# An antibody against a helical face of Snodgrassella beta-lactamase

At the centre of this site stood a lysine, met in the starting model by a cluster of acidic antibody side chains. It belonged to a beta-lactamase from Snodgrassella, possibly just one domain of that protein.

The target sequence: MYSDGLGVKQDYEQAAKYFHLAAEQGNVTAQFNLGVYYRYGYGIKQNYKKALSYYQLAAEQGNIIAQYNLGVIYI

The starting antibody Fv: VH: EVQLVQSGAEVKKPGESLRISCKGSGYNFTVYPIEWVRQMPGKGLEWMGDIFSSVNFTNYSPSFQGHVTISADKSISTAYLQWSSLKASDTAMYYCARALGIDPDAFAYWGQGTLVTVSS VL: DIVMTQTPLSLPVTPGEPASISCKSSQSLLYETFGRNDLTWYLQKPGQSPQLLIYWASNRFSGVPDRFSGSGSGTDFTLKISRVEAEDVGVYYCQNTYQEPYTFGQGTKLEIK

Predicted structure:
């Protein structure tokens, strides 16, 4: 059974759906992960402004990885 | 309560410089970008650009790139819109706005506007 | 740039009648994975700043009366007012909030006739 391109894409899309729902409810980790997905276009159209917006929401709530990713974007 | 308070109306001549301000209160200013919107007399709304003050990152509409400067001073929760040399065509109402949290691009909070008049 | 086209540009209405405003985008505003359309509606009452009505095409902002509803998907969107009231007078704008630049429609001026 092939994997793979289709299976990987579907997994990203399904993960993006769950992150979107959880982020709407204020889940900080989901907000960060949604930011990652917007930054790289995982399962959704890439959008750097939306990525940065979600990183800031997560970072303000103490997400250390989001704080790191804000620093990386700044560079 | 979230509030955006803008600097007062300006009457200027072509060639003069100008900086107008937008001060946010009632929220953590660095978490949300400040959006700038122009409305020329009798015309519709035009998105100009925004600034993320936490990282000093700006985005400009292509129509405004190079014509205005967007900046911020996060220590006083204030964003700025600036012209180095005003033209008569810069006569307009200028709004600042802030988005909703869950929709980062839906502008839920607006300043009262700053009327800029540029005439000989 | 995504072009946003509103119709009609002028909309005279008798109080108590319904009103409908069309907004069409030159590209899809749909995030297919989410089933979410990044289309925003505003009202600018005479002499006031714009105020948010609808985000994500159909989500009513807090405090907006339920006589306002948004619908549509992709490139075709509609704002409806089930029963127009005098306080609804003003200019209605749709906005692309899908990608930069975040362009607005031309506006629809709703008036009492």
């Amino acid at each position: 059974m092939y994997s793979d391109g289709l299976g990987v894409k579907q997994d990203y899309e399904q993960a993006a759906k769950y992150f979107h729902l959880a982020a709407e409810q204020g889940n900080v980790t989901a907000q960060f992960n949604l930011g990652v997905y917007y930054r790289y276009g995982y399962g959704i159209k890439q959008n750097y402004k939306k990525a940065l917006s979600y990183y800031q929401l997560a970072a303000e709530q103490g997400n250390i990885i989001a704080q790191y990713n804000l620093g990386v974007i700044y560079i | 309560e979230v509030q955006l308070v803008q600097s007062g109306a300006e009457v200027k001549k072509p060639g003069e410089s100008l900086r107008i301000s937008c001060k946010g209160s009632g929220y953590n200013f660095t978490v949300y970008p400040i959006e700038w919107v122009r409305q020329m007399p009798g015309k519709g709304l035009e998105w100009m650009g925004d600034i993320f003050s936490s990282v000093n990152f700006t985005n400009y509409s292509p129509s405004f790139q190079g014509h205005v400067t967007i900046s911020a001073d996060k220590s006083i929760s204030t964003a700025y819109l600036q012209w180095s040399s005003l033209k008569a065509s810069d006569t307009a109402m200028y709004y600042c706005a802030r988005a909703l949290g869950i929709d980062p691009d839906a502008f839920a909070y607006w300043g009262q506007g700053t009327l800029v008049t540029v005439s000989s | 740039d995504i072009v946003m086209t509103q119709t009609p540009l002028s909309l005279p209405v008798t109080p108590g009648e319904p009103a409908s405003i069309s907004c069409k985008s030159s590209q899809s505003l749909l995030y297919e994975t989410f089933g979410r359309n990044d289309l925003t509606w505003y009202l600018q009452k005479p002499g006031q700043s714009p105020q948010l009505l609808i985000y994500w095409a159909s989500n009513r902002f807090s405090g907006v009366p339920d006589r306002f509803s948004g619908s549509g998907s992709g490139t075709d969107f509609t704002l409806k007012i089930s029963r127009v009231e005098a306080e609804d007078v003003g200019v209605y704008y749709c906005q692309n909030t899908y990608q930069e630049p975040y362009t607005f429609g031309q506006g629809t001026k709703l008036e009492i006739k």

Every structure here was computed, and every effect on binding was a model's judgment rather than a measurement. Numbering runs sequentially along each chain. Antibody residues carry VH or VL, and unlabelled ones, like that lysine, K49, are the target's. Each step began from the best design so far, the template.

## CDR-H1 and the opposite rim

We begin with VH Y32L, at a tyrosine that rested on L57. Against the target, this form was predicted to perform on a par with the template, which stayed. The leucine only grazed S53, suggesting that the ring's contact was dispensable.

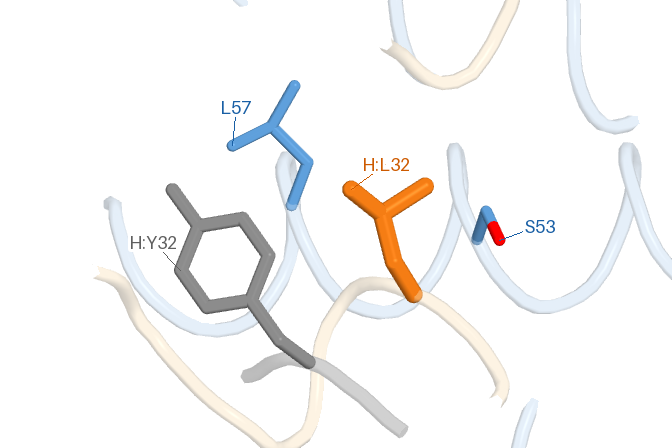
VH Y32L near S53 and L57, with the old side chain gray, the new one orange and target residues blue. These views use one predicted model apiece and draw its polar contacts as dashes; a bond that most other predictions lack is treated as absent in the text.

The next step combined VH E35W, removing a salt bridge to K49, with VL T33Y and VL F34T, whose original residues lay against K17 and I44. Modelled in complex, the variant seemed a weaker binder and was dropped. It could not be placed reliably, though trading a charge partner for a bulky ring may have hurt.

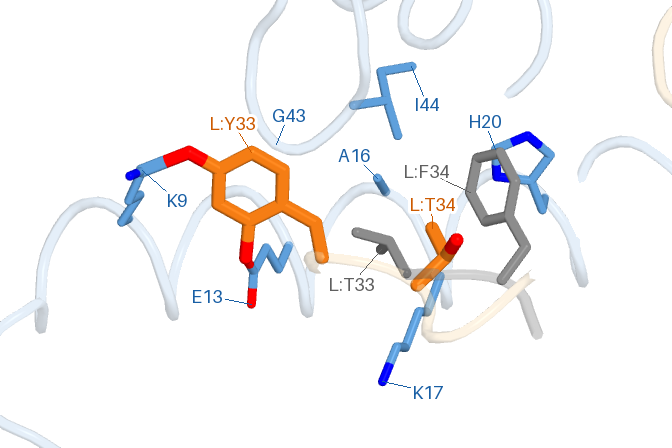
VL T33Y and VL F34T near E13, K17, H20 and I44.

VH T30K replaced a threonine just within reach of Q56 and E60. With this change, binding would probably be improved, and it entered the template. The lysine lay along Q56 and formed a salt bridge with E60, so length and positive charge both plausibly helped.

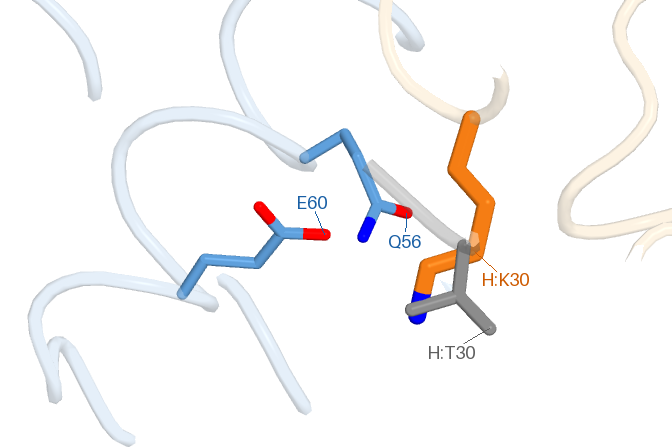
VH T30K beside Q56 and E60.

## Around K49 and L52

VH P33F and VH F57Y altered residues touching K49 and the Y48–L52 patch, respectively, while VL F61H lay outside the contacts. This form was predicted to match the template, which was retained. VH F33 still met K49 and VH Y57 still met L52, apparently preserving the packing without improving it.

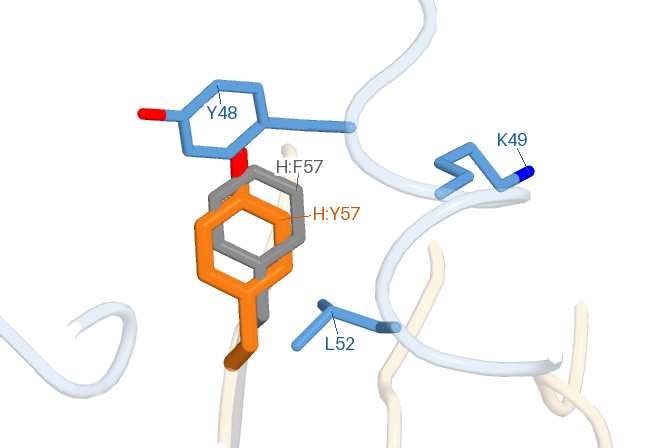
VH F57Y with Y48, K49 and L52.

VH P33L and VH F57Y revisited those positions, alongside VL Q99N at a glutamine that brushed K45. The modelled variant seemed no different as a binder and was set aside. The tyrosine reached Y74 and the asparagine hydrogen-bonded to K45, but VH E35 lost its bridge to K49, perhaps cancelling the gains.

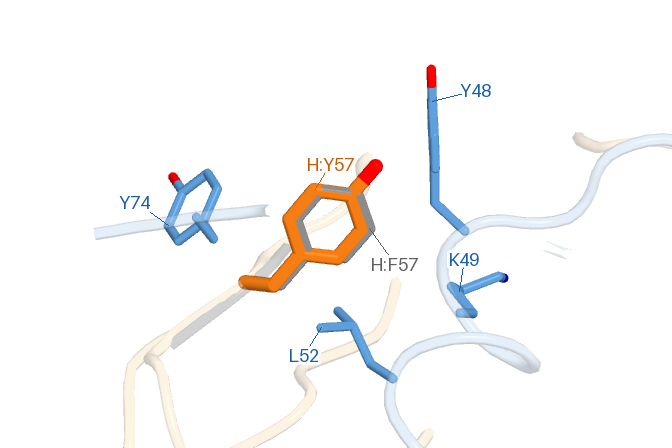
VH F57Y among Y48, K49, L52 and Y74.

## Across both chains

VH N28H and VH K30H replaced partners of E60. With them came VH F52Y, at a ring covering L52, S53 and Q56, and VL T33L, at a threonine bonded to the G43 backbone. Were these changes made, binding would probably be badly compromised, so the template stood. No dependable complex emerged, possibly because polar anchors went on both rims.

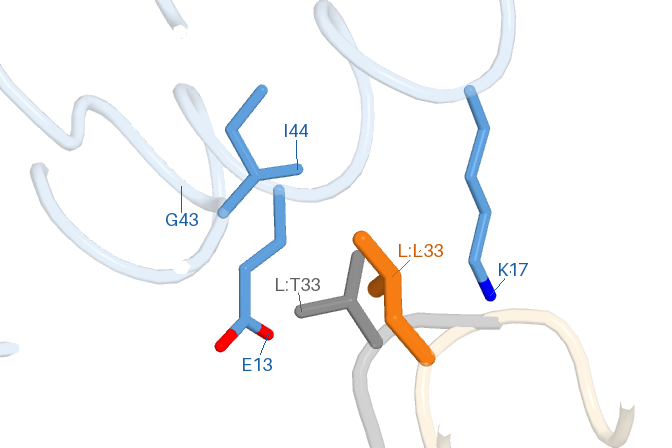
VL T33L near E13, K17, G43 and I44.

Next came VH V31Y, at a valine against Q56 and L57; VH D105Y, at a salt bridge to K50; and VL F34M, at a ring on K17, H20 and I44. This form was predicted to perform far worse and was discarded. Its placement was uncertain, leaving crowding and the lost charge pair as suspects only.

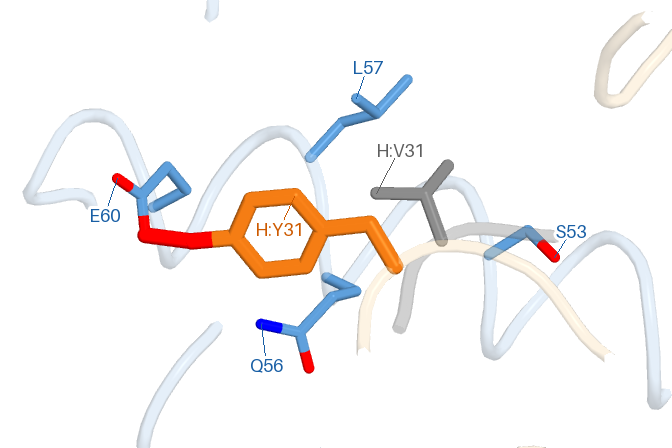
VH V31Y beside S53, Q56, L57 and E60.

VH F52I, VL F34H and VL Y98N replaced rings lying on the L52 patch, the H20 patch and K45, respectively. In the model, the variant appeared a weaker binder and was not kept. The isoleucine missed Q56, the histidine made no lasting contact and the asparagine only skimmed K45. Thinner packing overall was a likely cause.

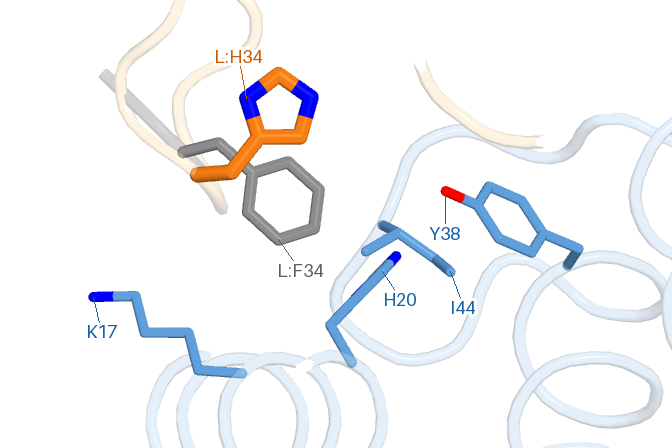
VL F34H near K17, H20, Y38 and I44.

VH P33F and VH F57Y returned, at the K49 and Y48–L52 contacts, now with VH P104I at a proline lacking stable contact. Binding would probably be improved by this set, and it became the template. VH F33 spanned K49 and L52, VH Y57 reached Y74, and VH D103 gained a hydrogen bond to Y54. The isoleucine stayed clear of the target. Since the aromatic pair had earlier brought no gain, it may have helped indirectly by reshaping CDR-H3, though no variant tested it alone.

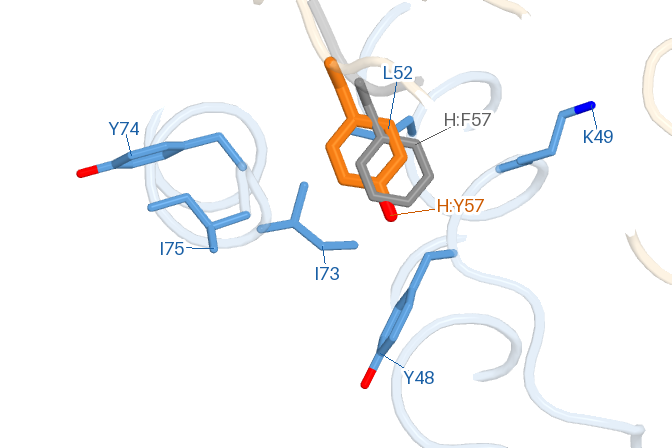
VH F57Y with Y48, K49, L52 and Y74.

VH N28P removed a hydrogen bond to E60, VH I102R replaced an isoleucine nestled among K50, S53, Y54 and L57, and VL T33R replaced the G43 partner. The predicted performance fell far below the template's, and the set was dropped. No trustworthy pose was found, but an arginine beside K50 could well have been repelled.

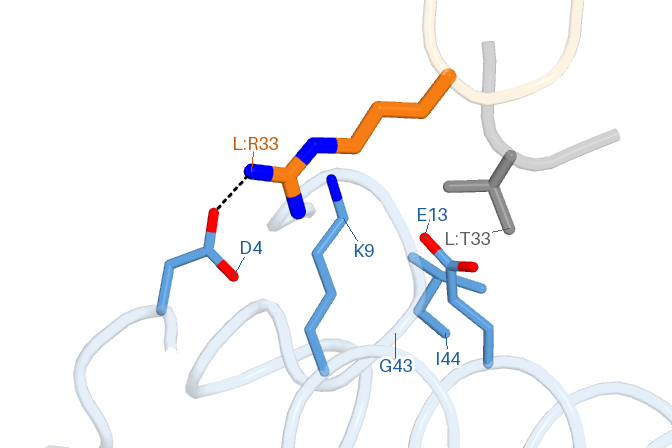
VL T33R near K9, E13, G43 and I44.

## The lysines and their partners

VL Y31K replaced a ring on K45, while VL E100Y and VL Y102S removed a salt bridge and a hydrogen bond to K49. As modelled, the variant seemed a weaker binder, and the template held. The new lysine sat near K50, which lost its bridge to VH D105, and K49 was left with fewer partners. Charge complementarity had probably suffered.

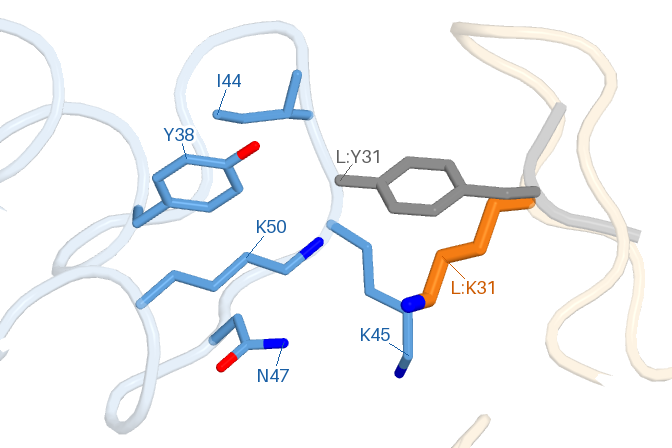
VL Y31K among Y38, K45, N47 and K50.

VH K30M and VH V31D altered the contacts with E60 and L57. They came with VH D103E, at an aspartate bonded to H20, Y38 and Y54, and VL Y102F, at a hydroxyl bonded to K49. Binding would probably be untouched, and none was adopted. The glutamate's new bridge to K50 may have offset the lost bonds to E60 and K49, and the like charge that VH D31 placed near E60.

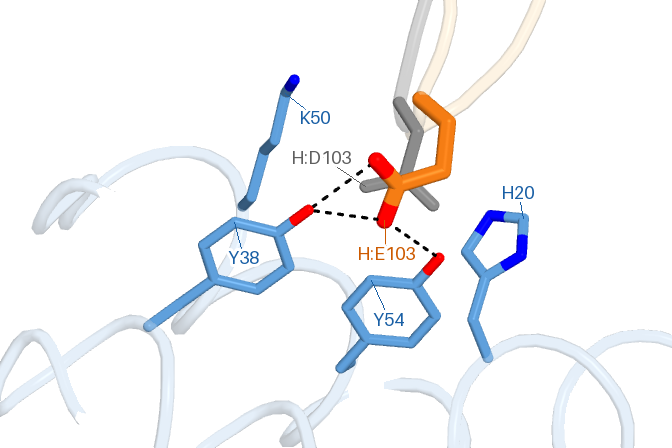
VH D103E with H20, Y38, K50 and Y54.

VH D50W and VL Y102W replaced polar partners of K49, joined by VH V31N at the L57 contact and VH Y57I at the ring on L52 and Y74. This form was predicted to underperform the template, which remained. The asparagine bonded to Q56, but the isoleucine lost Y74 and neither tryptophan bonded to K49. Bulk seemed a poor substitute for polar pairing.

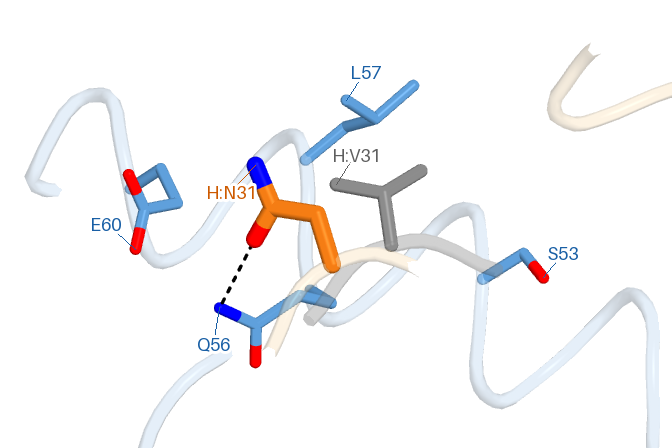
VH V31N beside S53, Q56, L57 and E60.

## CDR-H2 and the K45 loop

VH F52V and VH Y57P removed rings from L52, VH V55H replaced a valine skimming L52 and L70, and VL Y31L replaced the ring on K45. The modelled variant looked a weaker binder and was dropped. The histidine engaged L52, L70 and Y74, but the valine and proline hardly reached L52, and the leucine left K45. The losses presumably outweighed the gain.

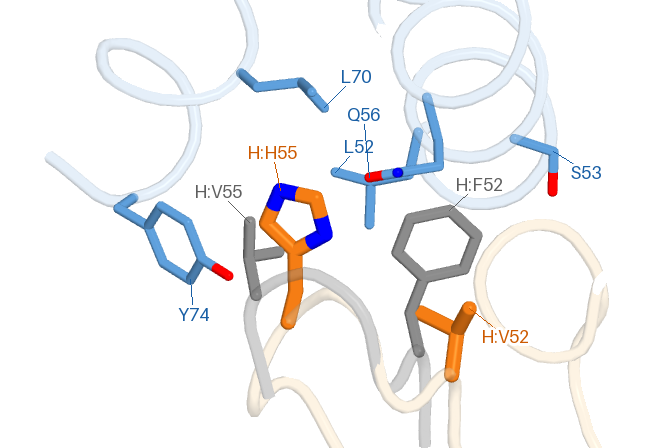
VH V55H and VH F52V near L52, Q56, L70 and Y74.

VH N56G removed a side chain with no persistent target contact. Binding would probably be unaffected, and the template stayed. The glycine just brushed Y74, consistent with a peripheral position.

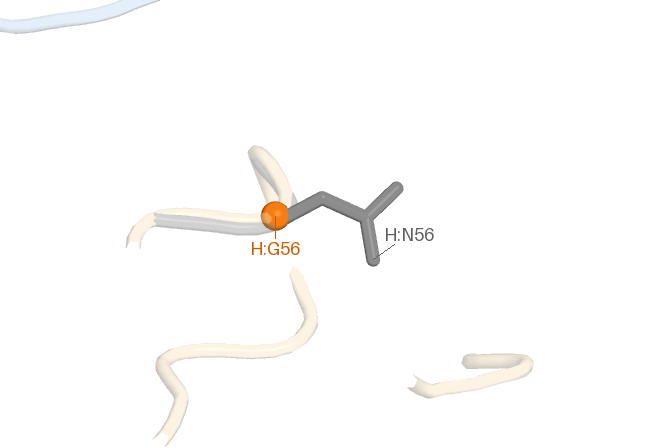
VH N56G, with no target residue close enough to be drawn.

VH N56G then reappeared with VL Y31D and VL Q99N, both at residues touching K45, and VL F34T, at the ring on K17, H20 and I44. This form was predicted to outperform the template and replaced it. The aspartate lay against K45 and the asparagine hydrogen-bonded to it, while the threonine made no lasting contact. Negative charge near the lysines may have helped, but the VL changes were never separated.

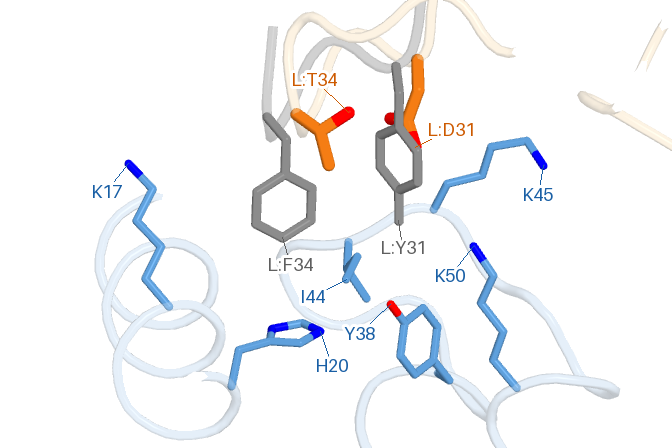
VL Y31D and VL F34T near H20, I44, K45 and K50.

VH F33E replaced the ring spanning K49 and L52. Modelled with the target, the variant seemed a much weaker binder and was rejected. The glutamate did form a salt bridge with K49, but it lost L52. Proline, leucine and phenylalanine had all been tolerated here, so the position likely needed a nonpolar group, with K49 already well supplied with acids.

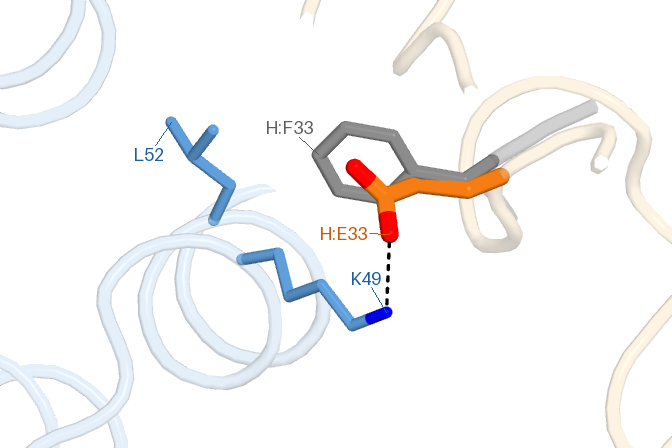
VH F33E beside K49 and L52.

## What the site wants

The best design carried VH T30K, P33F, N56G, F57Y and P104I, with VL Y31D, F34T and Q99N. It was predicted to bind far better than the start, with a confidently modelled interface.

Its sequence: VH: EVQLVQSGAEVKKPGESLRISCKGSGYNFKVYFIEWVRQMPGKGLEWMGDIFSSVGYTNYSPSFQGHVTISADKSISTAYLQWSSLKASDTAMYYCARALGIDIDAFAYWGQGTLVTVSS VL: DIVMTQTPLSLPVTPGEPASISCKSSQSLLDETTGRNDLTWYLQKPGQSPQLLIYWASNRFSGVPDRFSGSGSGTDFTLKISRVEAEDVGVYYCQNTYNEPYTFGQGTKLEIK

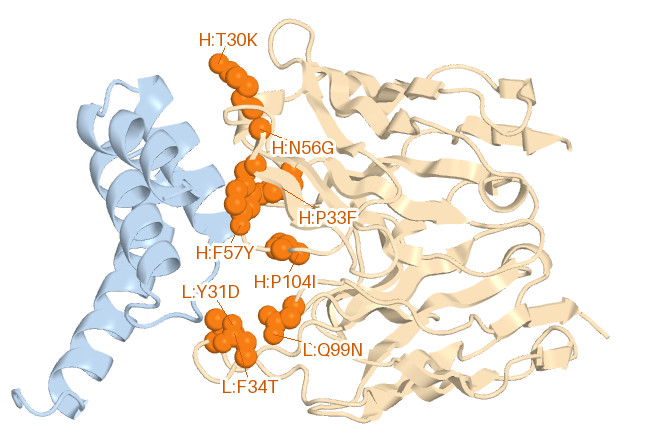
The whole final complex, with the target pale blue, the binder pale orange and side chains that differ from the start as orange spheres.

The predictions favor acids around the target's lysines: VH E35, VH D50 and VL E100 for K49, and VH D105 for K50. K45 suits VL Y98 flanked by small polar residues at VL 31 and 99. E60 calls for the opposite charge, a lysine at VH 30, beside the hydrogen bond from VH N28.

Between these charges, the models favor rings at VH 33, 52 and 57 over L52, a nonpolar VH I102 against Y54 and L57, and an acid at VH 103 bonding to Y38 and Y54. VH 32 and 56 appear more forgiving.

The predictions argue against replacing the lysines' acidic partners with bulky rings, putting positive charge near K50, or shrinking the rings on L52, although those lessons came from combined changes. The clearest warning was against an acid at VH 33, where a new salt bridge did not appear to repay the loss of nonpolar packing.